Substitutions in a helical minibinder against a Flavobacterium DUF6686 family protein

Target sequence: MKCNHVLLKETENGQLVYIKKEDRYQLSYKNLNFSLSHLELDTLYNYLICIDAEYWEEEYKNSIYKRKIPIPTTQKNFIILLDQFELIELQYLLSIVIKAETGRKIVINLPFFWN

Starting binder sequence: DDAEEAKQFVNMFELMIRQAEAAPIFGPGSARKALRHVRKQLREMRRVVDSREVRRAFDAFLRFLDSLLERR

Co-folded model of the target and the binder:
Amino acid sequence: MKCNHVLLKETENGQLVYIKKEDRYQLSYKNLNFSLSHLELDTLYNYLICIDAEYWEEEYKNSIYKRKIPIPTTQKNFIILLDQFELIELQYLLSIVIKAETGRKIVINLPFFWN
Amino acid sequence: DDAEEAKQFVNMFELMIRQAEAAPIFGPGSARKALRHVRKQLREMRRVVDSREVRRAFDAFLRFLDSLLERR
């Protein structure tokens, strides 16, 4: 570890840490760990809040899979499955207002669709 | 209103498409059903977008989805 770590959010199953020297975010969630730029964090957050969890849960309520919400990864043959509680927890961990310290205000236009 | 916001939505649209493409783990026909749902979501989101650049991104992706879903 070569830079100051700032804990931004924490839950029972995860945490979001800002690494000042790298200008990157480390998202830890259960056995998963993501290194995210500011843009990647915003993109992931905006994506997660747009997921219609009710669609996935209801459409596949009789599926053999306990976790019904698929989250794509950069690997075509690898997806992450979440349940609704896990989705909400990740949304919380990523729900930060990211402001540049240059005095500029960044306005994030959030979609209407939420869980 | 800026090009940066539009880029964020483009990235989000790509993830939504890839999510729909993961649906076949739940059975045949699931991907097409999920794509129709994505189209519905995007139409609803599009109605409240003020930025011209973001509207263009929505319209481009909605046209792509329409083309994809109209194939028999």

The site on the target, a DUF6686 family protein, spans helical residues from L39 to Y60, strand residues K68, P70, I79 and L81 together with P72, and neighboring loops that include D52 and F113. The binder meets it with two helices, and serves in its starting form as the initial running best. All structures and binding effects described here are predictions, not measurements.

The first variant combines E4L and F9P in the binder's first helix with E44A in its second, replacing residues that have no steady target contact. It underperforms the running best in silico. The new residues make no steady contact either, and binder M12 loses its packing on target Y47. Proline may disturb the first helix, although the three substitutions cannot be separated.

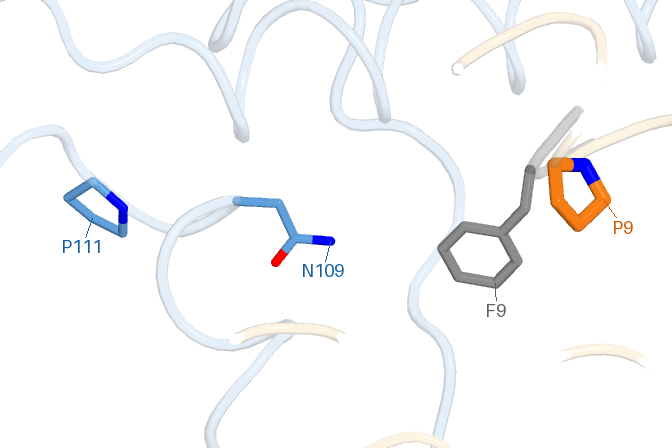
F9P near target N109 and P111, with the old side chain in gray, the new one in orange and target residues in blue. Here and below, any dashes link polar atoms that lie close in one sampled model; the text goes by what most predictions agree on, which may be fewer bonds.

E44P alone changes the same non-contacting position in the second helix. In silico, the variant is about level with the running best and is not kept. P44 also stays clear of the target, while the pose shifts and binder M12 and K33 lose their packing on target N46 and E59, respectively. This position appears tolerant, even of proline.

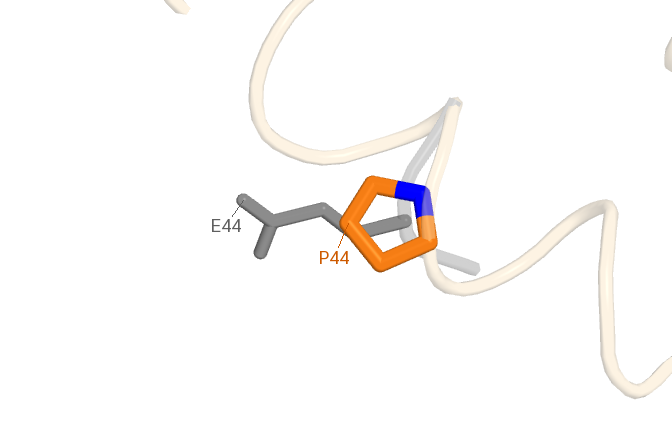
E44P, with the old binder laid onto the new pose and no target residue close enough to draw.

F9L, M12L and E44K come together; of the old residues only M12 rests on the target, at N46, Y47 and C50. The variant performs much like the running best in silico and is set aside. L12 retains Y47 and C50, L9 grazes target I106, K44 has no steady partner, and binder M16 leaves Y47. Leucine may be an adequate hydrophobic stand-in at position 12.

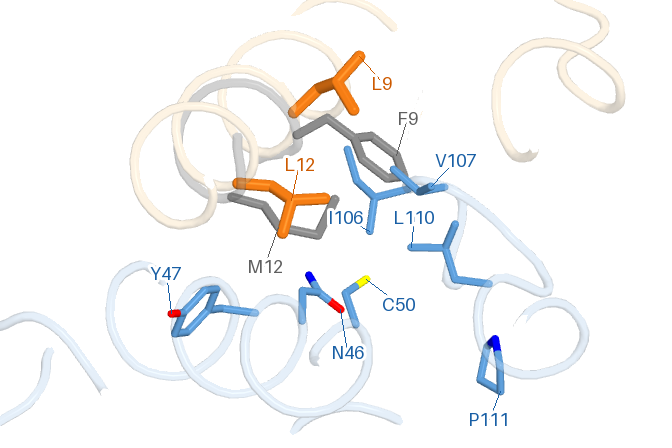
M12L and F9L near target N46, Y47, C50 and I106.

L15R replaces a first-helix leucine that lies against target Y47. This variant underperforms in silico by a wide margin. No reliable pose emerges, plausibly because a long, charged side chain is costly to bury where leucine covered an aromatic ring.

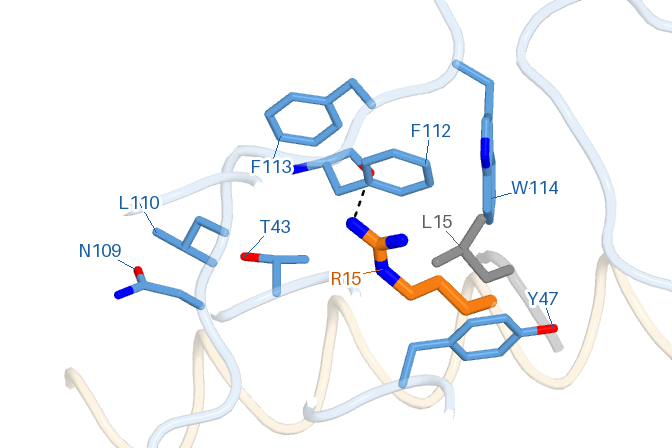
L15R with target residues including T43, Y47 and F113.

A23V enlarges a first-helix alanine in contact with target W56. The result underperforms the running best in silico. Its placement on the target is uncertain, so contacts offer no explanation, but the branched valine may need more room than the tryptophan leaves.

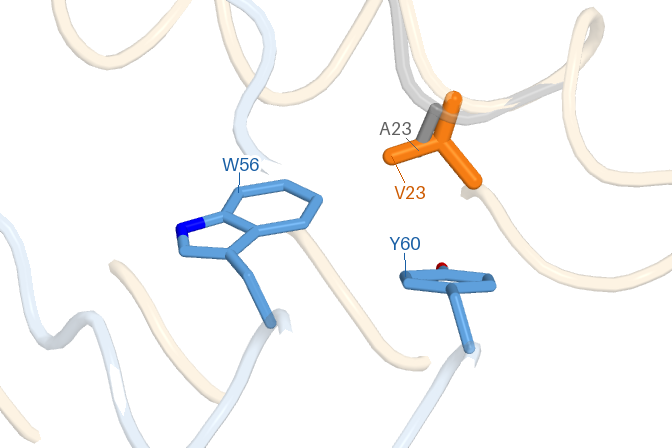
A23V beside target W56 and Y60.

In the second helix, Q41R replaces a glutamine that hydrogen-bonds to the backbone of target C50 and leans on F113. Performance in silico is essentially unchanged, and the running best stands. R41 forms a salt bridge with target D52 instead, but the pose moves, binder M12 leaves N46 and Y47, and M16 also leaves Y47. These losses may offset the new charge pair.

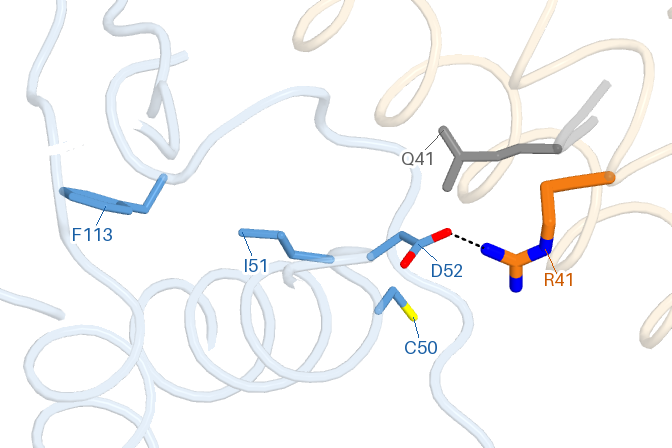
Q41R among target C50, I51, D52 and F113.

Binder H37, also in the second helix, hydrogen-bonds to target D52 and packs against D52 and Y55; the next variant carries H37V. It heavily underperforms in silico. The complex cannot be modelled with confidence. Valine has neither a polar group for the aspartate nor a flat ring for the tyrosine, which likely accounts for the drop.

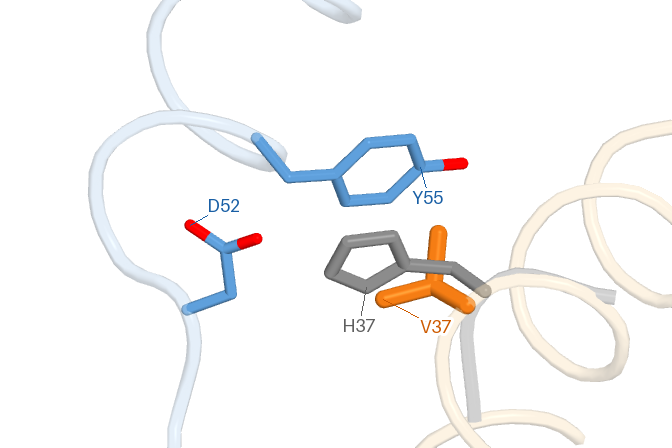
H37V beside target D52 and Y55.

A34P alters a second-helix alanine that touches target W56 and makes a backbone hydrogen bond to Y55. The variant outperforms the running best in silico and takes its place. P34 keeps the W56 contact without the hydrogen bond, and binder A23 gains contact with target Y60. Proline is often accommodated near the start of a helix, and here its ring may stiffen the backbone while presenting a nonpolar face to the tryptophan.

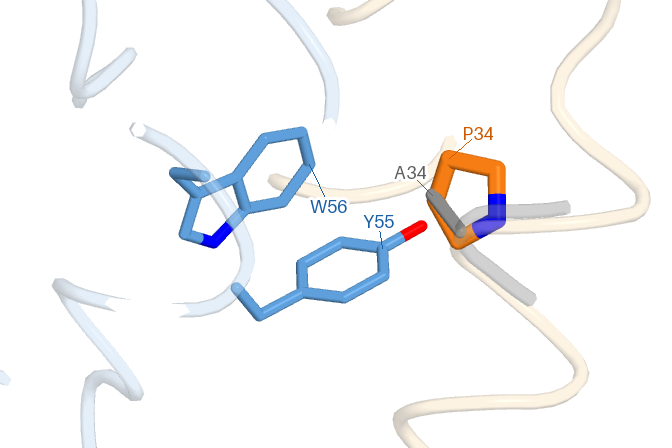
A34P beside target Y55 and W56.

On this new background, L15M exchanges the leucine on target Y47 for methionine. In silico it underperforms the running best. M15 still lies on Y47, so the contacts do not explain the difference; the more flexible, unbranched chain may fit less snugly.

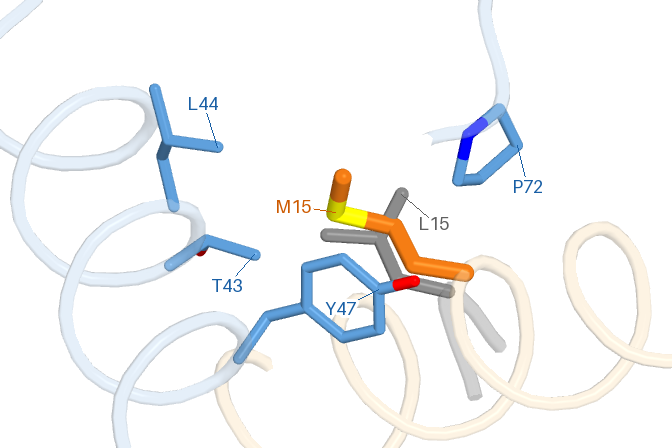
L15M among target T43, L44, Y47 and P72.

L15A shortens the same Y47-facing leucine to a methyl group. The variant underperforms severely in silico and yields no dependable pose. Taken with arginine and methionine, this suggests that the position needs nonpolar bulk in roughly the shape of leucine.

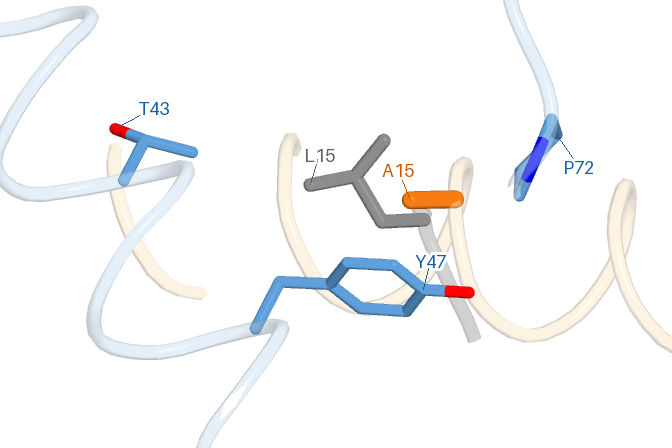
L15A with target T43, Y47 and P72.

L15V, R18Y and A22G change three first-helix residues: L15 rests on target Y47, R18 rests on P72, and A22 only brushes I79. Together they greatly underperform the running best in silico. The binder has no well-defined placement. Valine may underfill position 15 and glycine may loosen the helix, but no single cause is isolated.

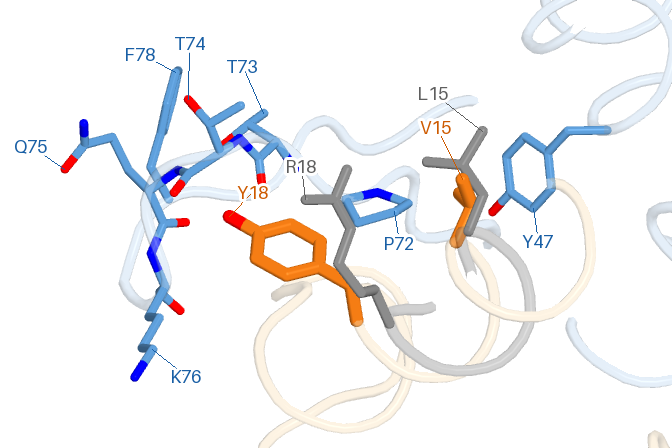
L15V and R18Y near target Y47, P72 and T73, with the variant laid onto the earlier design's pose.

F26M replaces the phenylalanine late in the first helix, which contacts target Y60, Y65, P70, I79 and L81. This variant outperforms the running best in silico and is carried forward. M26 keeps Y60, P70 and L81 and trades Y65 and I79 for W56 and K68, while binder I25 takes up contact with I79. A flexible hydrophobic chain probably adapts to this pocket more easily than a rigid ring.

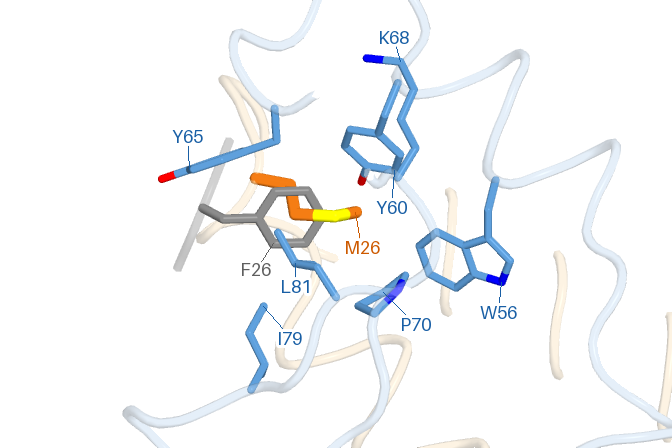
F26M among target W56, Y60, Y65, K68, P70, I79 and L81.

Q8A, N11R and Q19A all fall in the first helix. Q8 skims target L39 and D42, and N11 touches T43. Q19 packs against Y47, W56, P70 and P72, with hydrogen bonds to Y47 and the P70 backbone. The combination outperforms in silico and becomes the running best. In a shifted pose, A8 meets target V107 and I108, R11 lies on L39, and A19 retains Y47, P70 and P72. Binder L15 adds T43 and P72, while M26 leaves P70 and gains a backbone hydrogen bond to S63. The smaller side chains may let the helix settle closer, though credit belongs to the set as a whole.

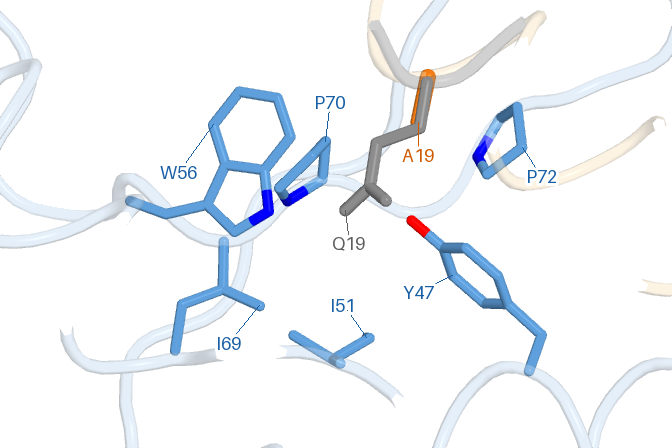
Q19A with target residues including Y47, W56, P70 and P72.

A19M lengthens the alanine now seated against target Y47, P70 and P72. The variant underperforms the running best by a large margin in silico. M19 reaches I51 and W56 but gives up P72; binder M26 regains P70, and L15 loses T43 and P72. The added bulk appears to displace L15 from its fuller packing, a cost that the new contacts do not repay.

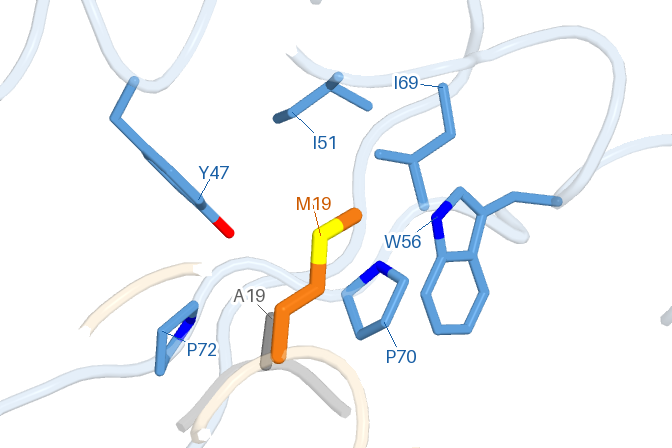
A19M among target Y47, I51, W56, P70 and P72.

H37F puts phenylalanine in place of the histidine that packs on target D52 and Y55 and hydrogen-bonds to D52. It underperforms in silico. F37 preserves the packing but cannot make the hydrogen bond, and binder R11 picks up target T43. Alongside the larger drop with valine on an earlier background, this suggests that both the ring and its polar nitrogen contribute.

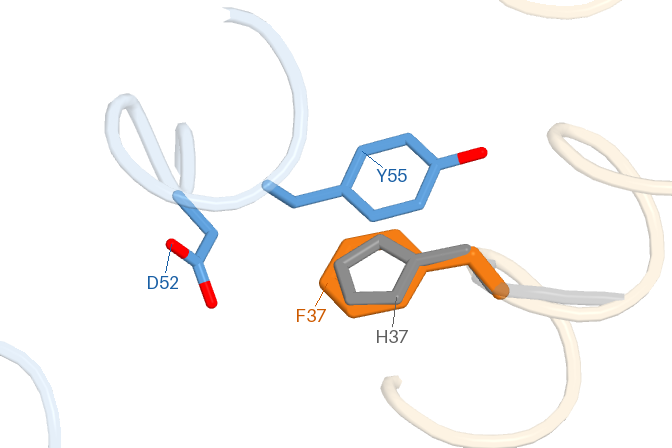
H37F beside target D52 and Y55.

A8R, M12F and L15R run along the first helix, where A8 contacts target V107 and I108, M12 contacts N46, Y47 and C50, and L15 contacts T43, Y47 and P72. In silico, this variant underperforms sharply. The pose shifts: R8 moves to L39 and a salt bridge with D42, F12 keeps Y47 and C50, and R15 lies on Y47 and hydrogen-bonds to T43. Binder R11 leaves L39, A19 leaves Y47, and M26 gains P70. L15R is a likely contributor given its earlier result alone, but the other substitutions may share responsibility.

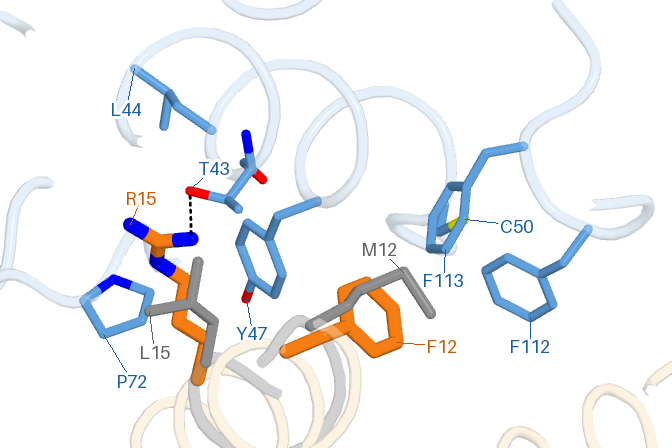
M12F and L15R near target T43, Y47, C50 and P72.

A19Q and M26F restore two starting residues, accompanied by K33R in the second helix. A19 sits on target Y47, P70 and P72; M26 touches W56, Y60, K68 and L81 and bonds through its backbone to S63; K33 barely reaches Y55 and E59. The variant substantially underperforms the running best in silico. Q19 recovers its hydrogen bonds, F26 returns to Y65, P70 and I79, and R33 forms a salt bridge with E59 and a backbone hydrogen bond to Y55. Binder R11 bonds to T43 and P28 meets Y60, but L15 again loses T43 and P72. As with A19M, crowding at position 19 may be involved, although the effects are not separable.

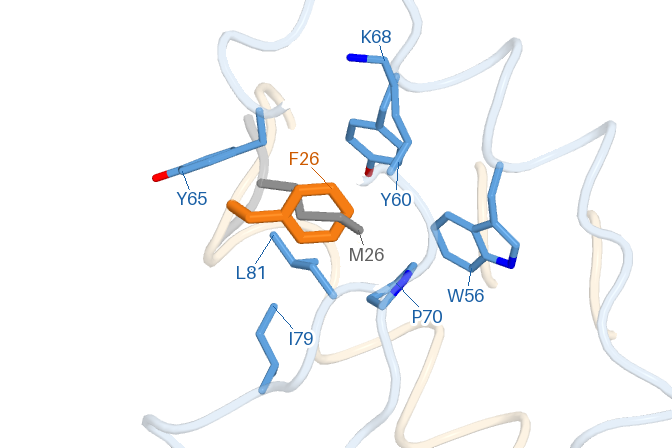
M26F among target W56, Y60, Y65, K68, P70, I79 and L81.

The best design overall carries Q8A, N11R, Q19A, F26M and A34P. It far outperforms the starting binder in silico, and its interface is predicted with confidence.

Final binder sequence: DDAEEAKAFVRMFELMIRAAEAAPIMGPGSARKPLRHVRKQLREMRRVVDSREVRRAFDAFLRFLDSLLERR

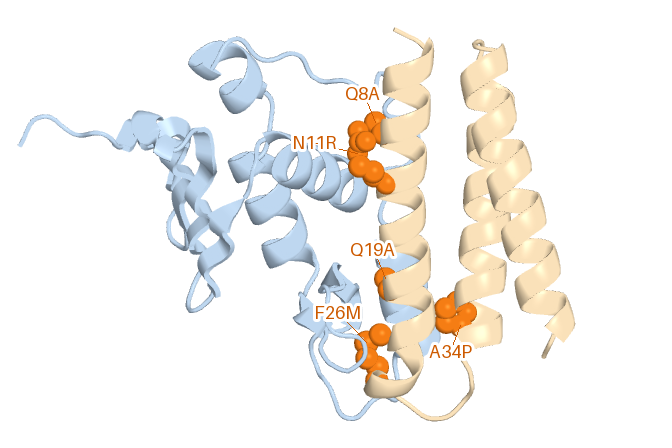
The whole final complex, with the target in pale blue, the binder in pale orange and side chains that differ from the start as orange spheres.

For this target, the predictions favor a close-fitting, largely nonpolar first helix laid over Y47, W56, P70 and P72. Binder position 15 prefers leucine, supported against target Y47 by hydrophobic residues at 12 and 16. Alanine suits positions 19 and 23, and methionine suits position 26 against target W56, Y60 and L81. In the second helix, the models favor proline at 34 against target W56 and histidine at 37, which offers a ring to Y55 and a hydrogen bond to D52. A8 and R11 are supported only in combination with A19, and position 44 appears permissive. The computed results argue against charge or lost bulk at 15, larger nonpolar residues at 19 or 23, nonpolar replacements at 37, and salt bridges gained at the expense of packing around target Y47.